# Fitting a nanobody to a RES domain-containing protein

A surface that mixes charged side chains with exposed leucine and tyrosine poses a chemical problem: a binder must cover the nonpolar groups without stranding charges away from water or a partner. Here that surface belongs to a RES domain-containing protein from Gammaproteobacteria, and the binder is a nanobody. All structures and binding changes are computed, and none is confirmed by measurement.

Target sequence: MTSFRLVDEDYLESAFSGDGARLYGGRWNTPGVAVIYTAQSLSLAQLELLVHLEADDVLRRHWRYFAVEVDSRAILVCESWADLPPDYAAWPAPASTRALGERWIAESVSVGLSVPSAVTPGEHNILLNPAHPGYAAAVVVGAPRPLRLDRRLVKG

Starting nanobody: QVQLVESGGGLVQAGGSLRLSCAASGSTFRDYAMGWYRQAPGKQRDFLAVIQTGGSTNYADSVKGRFTISRDNAKNTAYLQMNSLKVEDTAVYYCAAAPRGTDNPAYWGQGTQVTVSS

Folding the sequences together gives this model.
Amino acid sequence: MTSFRLVDEDYLESAFSGDGARLYGGRWNTPGVAVIYTAQSLSLAQLELLVHLEADDVLRRHWRYFAVEVDSRAILVCESWADLPPDYAAWPAPASTRALGERWIAESVSVGLSVPSAVTPGEHNILLNPAHPGYAAAVVVGAPRPLRLDRRLVKG
Amino acid sequence: QVQLVESGGGLVQAGGSLRLSCAASGSTFRDYAMGWYRQAPGKQRDFLAVIQTGGSTNYADSVKGRFTISRDNAKNTAYLQMNSLKVEDTAVYYCAAAPRGTDNPAYWGQGTQVTVSS
């Protein structure tokens, strides 16, 4: 399957290291744990970006996106593996989703985990574990391509 | 955007202590998670510690109990206090910063050398 990841073009070499999430944490990972976040569509990737960044940051940066080919057999659907926490979409991100992601990483359950988006109901993000021994075989990262965000998306 | 400058590295005897500093330029320091990594020659860069905007911390098992990360938002500075240093702690130490969001890259300093002699 194809998933999508947006990055600032100045940081293309580290786009798939998982270090941003390792440092800041994410909805599905505790700080200290490397995770790569991708979205099921490029439109979802843009929405996930916009909910976290200030308008000035978004407009000043030159964005690139990657199409990421992930072996669908290497992707686990979160709901088929574990009970989805009822507060999974809460803001700020709850301890329950971080604990679930921590277990997924610590047990090396799969290369990918399909989790529901807190931003867009019915859509999913694909988490990737870069430390999983199957990662290199299951994940093929495409060449980065320019993304021109429509300025109307960031006006108030 | 943020520029990071590490300082405080140097030569120290085993069992000794060092305190590393990471000065961040820019007004957004308080919004960043701050971290420390190290890289020994010929090895991959290793995560050591992170401190969140609200002050909570996480450590790699290899340094837990010996290293302490802290931050001073008024001075735009993160610190790594390293105690009970061992020869195997010899490396270039890098400060890292991450803004909000999982789609942002980590920002890196240029590194400071720490050498622990036996």
């Amino acid at each position: 399957m194809t998933s999508f990841r947006l990055v600032d073009e100045d940081y293309l070499e580290s786009a798939f290291s998982g270090d941003g999430a390792r440092l800041y944490g994410g909805r599905w990972n505790t700080p200290g744990v490397a995770v790569i976040y991708t979205a099921q569509s490029l439109s979802l990737a843009q929405l996930e970006l916009l909910v976290h960044l200030e308008a000035d940051d978004v407009l000043r940066r030159h964005w690139r996106y990657f199409a990421v080919e992930v072996d669908s057999r290497a992707i686990l659907v979160c709901e088929s593996w574990a009970d989805l926490p009822p507060d999974y979409a809460a803001w700020p991100a709850p301890a329950s989703t971080r604990a679930l992601g921590e277990r997924w990483i610590a047990e090396s359950v799969s290369v990918g985990l399909s989790v529901p988006s807190a931003v867009t109901p019915g859509e999913h993000n694909i988490l990737l574990n870069p430390a999983h021994p199957g990662y290199a075989a299951a994940v093929v990262v495409g060449a980065p391509r320019p993304l021109r965000l429509d300025r109307r998306l960031v006006k108030g | 955007q943020v520029q990071l400058v590490e300082s405080g590295g140097g030569l120290v005897q085993a069992g000794g202590s060092l305190r590393l500093s990471c000065a961040a330029s820019g007004s957004t320091f308080r919004d960043y998670a701050m971290g420390w990594y190290r890289q020994a020659p010929g090895k991959q860069r290793d995560f050591l510690a992170v401190i969140q905007t609200g002050g909570s911390t996480n450590y790699a098992d290899s340094v837990k109990g010996r290293f302490t990360i802290s931050r001073d938002n008024a001075k735009n500075t993160a610190y790594l206090q390293m105690n009970s240093l061992k020869v195997e702690d010899t490396a270039v130490y890098y400060c890292a910063a991450a803004p909000r969001g999982t789609d942002n890259p980590a920002y890196w300093g240029q590194g400071t050398q720490v050498t622990v002699s036996s």

Numbering is sequential along each chain and follows no antibody scheme. Each round alters the template, meaning the best design so far.

At the start, the nanobody's framework residues Tyr37 and Phe47 meet target Arg22, while its CDR1 and CDR2 loops together cover target Leu23, Tyr24 and Pro31. Its CDR3 loop reaches target residues including Arg5, Tyr11 and Arg61.

## Round 1: Asn104Glu

Asn104Glu greatly weakens predicted binding relative to the template. In CDR3, Asn104 hydrogen-bonds to target Arg61. Glutamate might seem a natural partner for arginine, but it is longer and its side chain cannot donate a hydrogen bond. Either difference could matter, though the variant has no reliable pose to inspect.

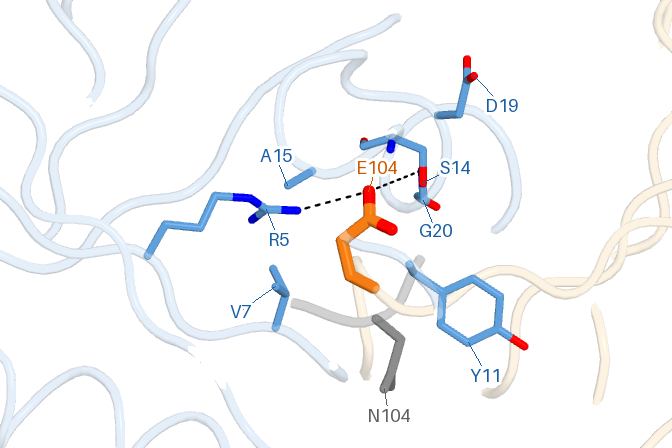
Asn104Glu, with the old side chain gray, the new one orange, and target residues including Arg5, Tyr11 and Asp19 blue. Each close-up shows one of several predicted models, with close polar atoms joined by dashes; the text follows the consensus of the predictions, so the two can differ.

## Round 2: Arg100Leu

For Arg100Leu, the computed change is a large decrease in binding. Arg100, in CDR3, lies against target Tyr24, and the variant cannot be placed with confidence. Leucine keeps nonpolar bulk but gives up reach and positive charge, both plausibly useful beside an aromatic ring.

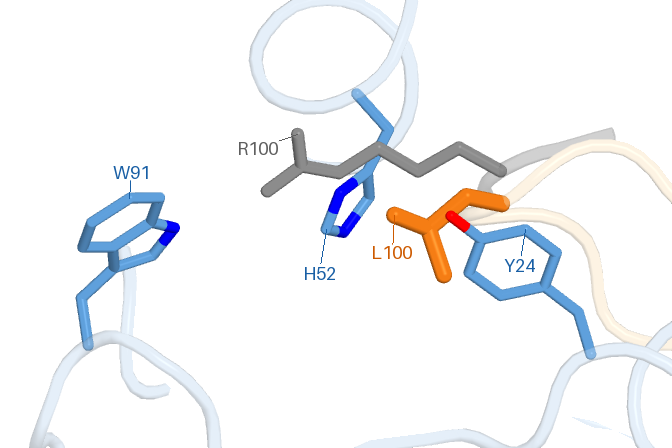
Arg100Leu, overlaid on the template's pose, with target Tyr24, His52 and Trp91.

## Round 3: Asn58Thr

Built into the template, Asn58Thr loosens modelled binding. Asn58 of CDR2 rests on target Pro31, while the variant's placement is uncertain. Threonine branches close to the backbone and may fit the proline ring less well than a flat amide does.

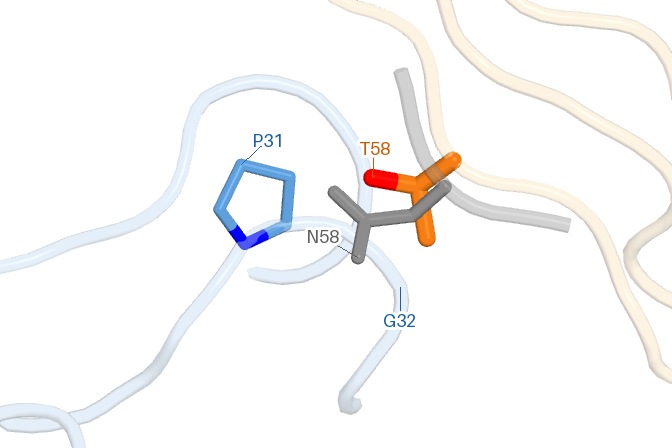
Asn58Thr with target Pro31 and Gly32.

## Round 4: Gly101Ile

Gly101Ile shifts predicted binding very unfavorably. Gly101 in CDR3 only grazes target Tyr24 and His52, and no dependable pose emerges with isoleucine. Sparse contact need not mean spare room: glycine may allow a backbone turn that other residues resist.

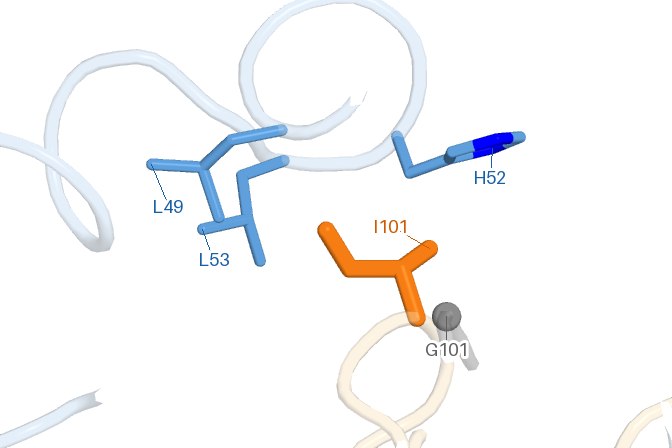
Gly101Ile with target Leu49, His52 and Leu53.

## Round 5: Ala106Arg

The nanobody with Ala106Arg is expected to bind far less avidly than the template. Ala106 in CDR3 sits against target Asp19, so a salt bridge is conceivable, yet the variant finds no convincing orientation. Arginine may simply be too long for the space.

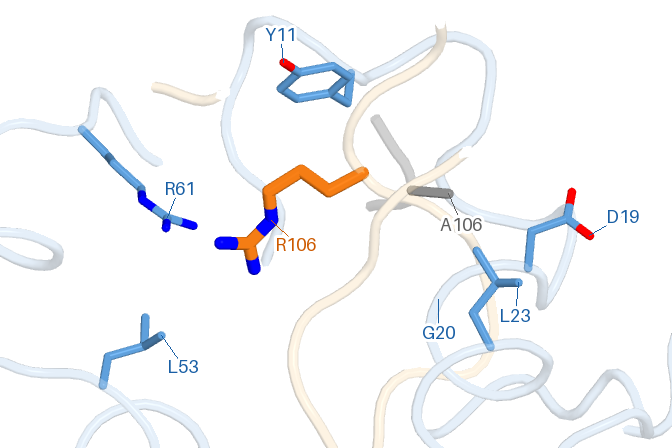
Ala106Arg, overlaid on the template's pose, with target Asp19, Leu23 and Arg61.

## Round 6: Asn58Met

Incorporating Asn58Met is predicted to reduce affinity sharply. A nonpolar side chain could in principle extend the contact with target Pro31, but this complex is too uncertain to interpret. Together with threonine, methionine suggests that the position prefers asparagine's compact, polar shape.

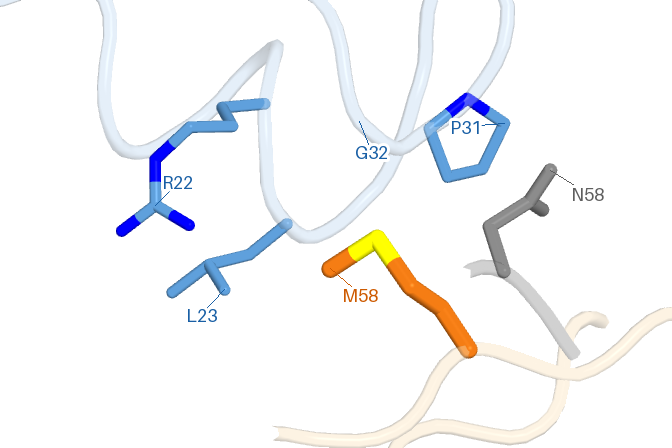
Asn58Met with target Arg22, Leu23, Pro31 and Gly32.

## Round 7: Arg100Trp

With Arg100Trp, computed binding is much weaker than the template's. Tryptophan could conceivably stack on target Tyr24 in arginine's place, but no trustworthy pose supports this. A broad, flat side chain is apparently not enough.

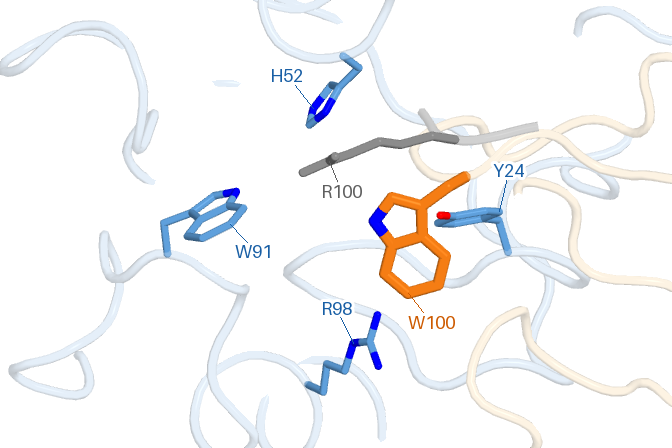
Arg100Trp, overlaid on the template's pose, with target Tyr24, His52 and Trp91.

## Round 8: Arg100Ser

Arg100Ser brings a large decrease in predicted binding. Serine is probably too short to replace the contact with target Tyr24, though the geometry is unresolved. Aliphatic, aromatic and small polar replacements all lose, suggesting that arginine's length and charge matter. The starting design remains the template.

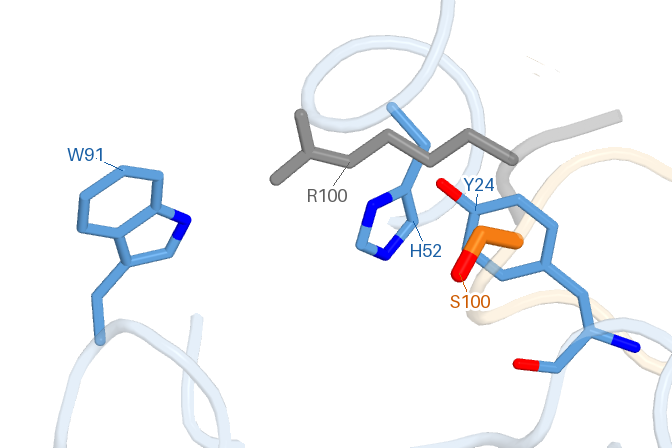
Arg100Ser, overlaid on the template's pose, with target Tyr24, His52 and Trp91.

## Round 9: Thr102Val

Introduced into the template, Thr102Val tightens modelled binding. At this CDR3 position, both residues touch target Tyr37 and hydrogen-bond through the backbone to target Arg5. Replacing a hydroxyl with a methyl preserves shape and may make lying against the ring less costly. Nanobody Gln1 also gains a hydrogen bond to target Tyr11, so the benefit may not be wholly local. Val102 is carried forward.

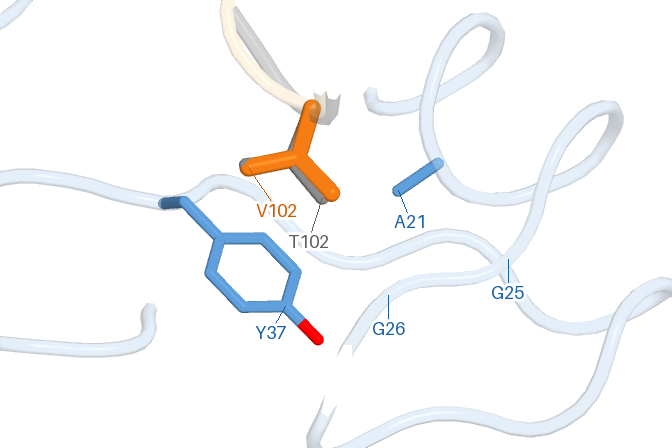
Thr102Val with target Ala21, Gly25, Gly26 and Tyr37.

## Round 10: Gln52Trp/Gly101Gln/Ala106Ser

Placed in the template, Gln52Trp/Gly101Gln/Ala106Ser shifts predicted binding steeply downward. Beforehand, Gln52 in CDR2 hydrogen-bonds to the backbone of target Leu23 and touches target Pro31, Gly101 brushes target His52, and Ala106 meets target Asp19. The variant's contacts cannot be assigned reliably. Losing the amide at 52 or the glycine at 101 could be costly, but no single substitution can be blamed.

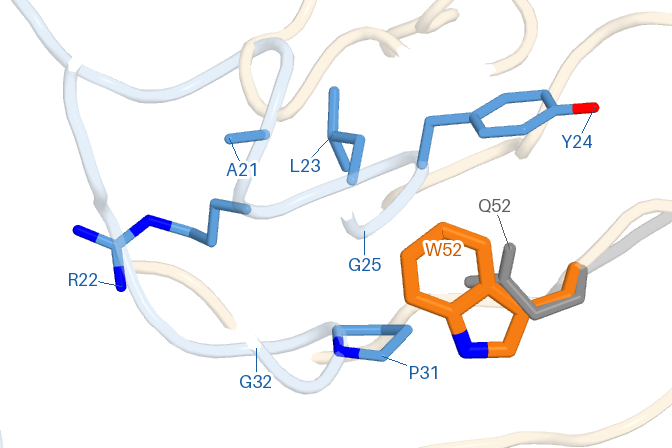
Gln52Trp, overlaid on the template's pose, with target Leu23, Tyr24 and Pro31.

## Round 11: Val102Ile

The nanobody with Val102Ile is expected to bind less avidly than the template. Isoleucine still touches target Tyr37, but the backbone hydrogen bond to target Arg5 disappears. The extra carbon may push the loop out of position.

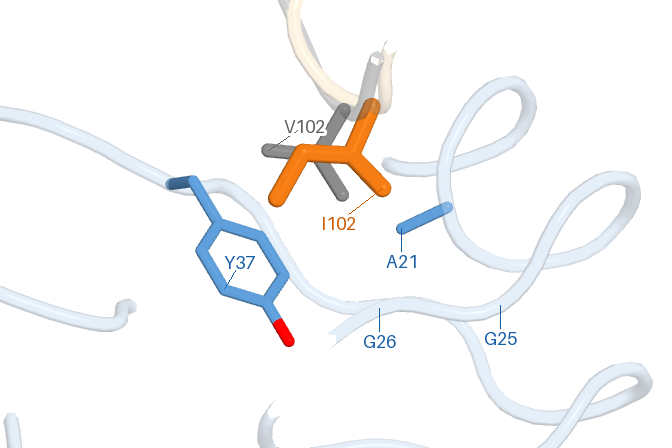
Val102Ile with target Ala21, Gly25, Gly26 and Tyr37.

## Round 12: Gly101Ser

Incorporating Gly101Ser greatly reduces computed affinity. Glycine makes only glancing contact with target His52, and the serine variant has no well-defined placement. That both a small and a bulky replacement fare badly suggests a need for glycine's backbone freedom or its lack of a side chain.

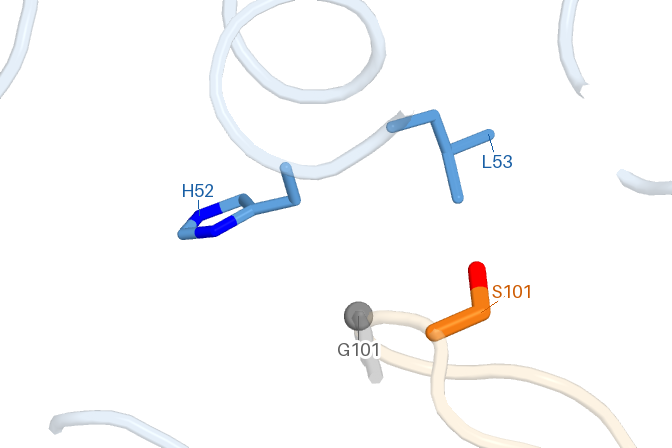
Gly101Ser with target His52 and Leu53.

## Round 13: Val102Thr/Asp103Gly/Ala106Val

Val102Thr/Asp103Gly/Ala106Val greatly improves predicted binding relative to the template. Restored to threonine, position 102 loses its hydrogen bond and only skims target Arg5 and Tyr37. Position 103 trades aspartate's salt bridge with target Arg5 for a backbone-to-backbone hydrogen bond with target Asp8. Val106 keeps alanine's contact with target Asp19 and also reaches target Leu23.

Glycine may let CDR3 settle differently while valine extends the nonpolar contact, but their contributions are not isolated. All three substitutions enter the template.

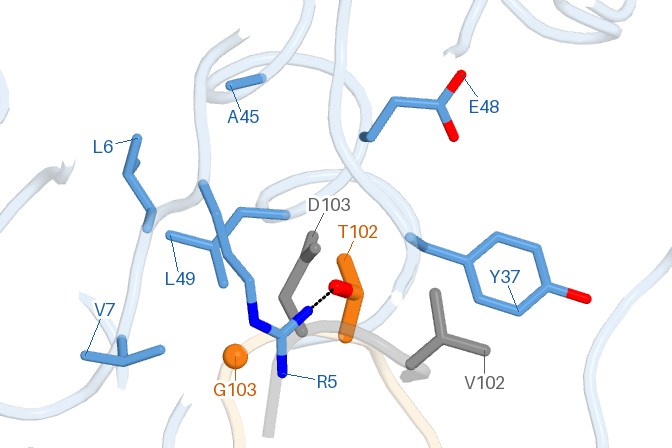
Asp103Gly and Val102Thr with target Arg5, Tyr37, Glu48 and Leu49.

## Round 14: Ala33Phe/Pro99Val/Tyr107Ser

For Ala33Phe/Pro99Val/Tyr107Ser, the computed change is a large decrease in binding. Phe33 in CDR1 touches target Leu23 and Tyr24, as alanine does. In CDR3, Val99 grazes target Tyr24 like the proline it replaces, while Ser107 loses tyrosine's contact with target Tyr11 and finds no lasting partner.

The nanobody also shifts. Its Gln52, Arg100 and Asn104 lose hydrogen bonds to target Leu23, His52 and Arg61, respectively. New ones, from Arg100 to the backbone of target Tyr24 and from Gly103 to target Arg5 and Tyr24, apparently do not compensate. Any of the substitutions could be responsible, and none is kept.

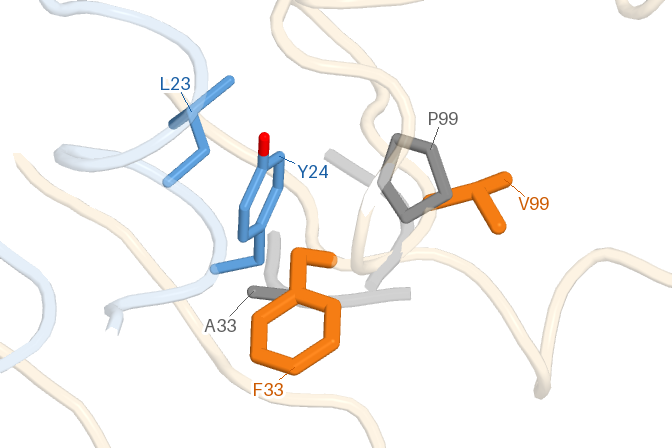
Ala33Phe and Pro99Val with target Leu23 and Tyr24.

## Round 15: Pro99Arg

Built into the template, Pro99Arg tightens modelled binding. Where proline scarcely reaches target Tyr24, arginine forms a salt bridge with target Asp57. The backbone of nanobody Gly103 also gains a hydrogen bond to target Arg61. These gains seem to outweigh two costs: Arg99 lies near the like charge of target Arg61, and nanobody Ala33 loses contact with target Leu23. Arg99 is kept.

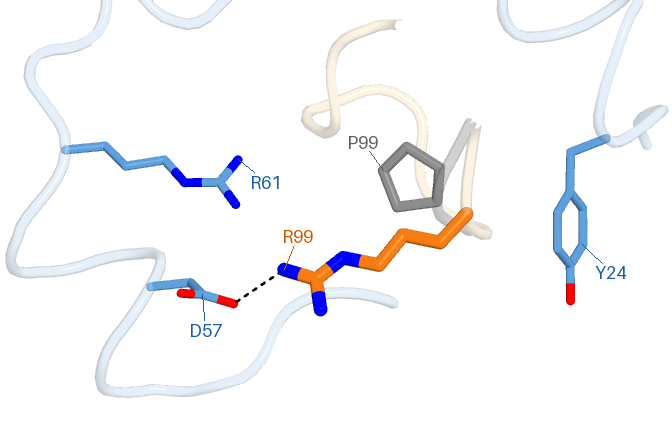
Pro99Arg with target Tyr24, Asp57 and Arg61.

## What this target wants from a binder

The best design overall carries Pro99Arg/Asp103Gly/Ala106Val relative to the start. Its predicted binding is far better, and its interface is modelled with confidence.

Final nanobody: QVQLVESGGGLVQAGGSLRLSCAASGSTFRDYAMGWYRQAPGKQRDFLAVIQTGGSTNYADSVKGRFTISRDNAKNTAYLQMNSLKVEDTAVYYCAAARRGTGNPVYWGQGTQVTVSS

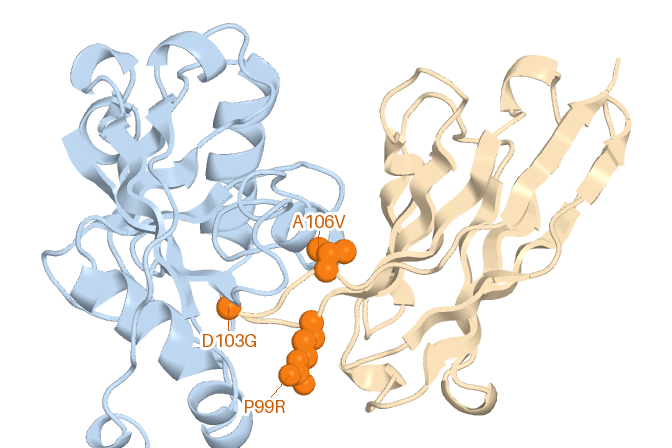
The whole final complex, with the target pale blue, the nanobody pale orange, and side chains that differ from the start as orange spheres.

The predictions favor a nanobody that covers the target's helical patch around Asp19, Arg22 and Leu23, along with the loop at target Pro31. Nanobody Tyr37, Phe47, Val50 and Ala98, which are never varied, supply much of this surface. Beside them, Gln52 offers an amide to the target backbone, and Asn58 outperforms both replacements tried.

In CDR3, the predictions favor arginine at 99 to pair with target Asp57, arginine at 100 against target Tyr24 and His52, glycine at 101, and asparagine at 104 to hydrogen-bond with target Arg61. Gly103, the small nonpolar Val106, and the aromatic Tyr107 against target Tyr11 also appear favored, though that evidence comes only from combined substitutions.

They disfavor replacing nanobody Arg100 or Gly101, enlarging position 102 to isoleucine, and placing glutamate at 104 or arginine at 106. An opposite charge on the target is not sufficient reason to add a charged residue, whose length and shape probably have to fit as well.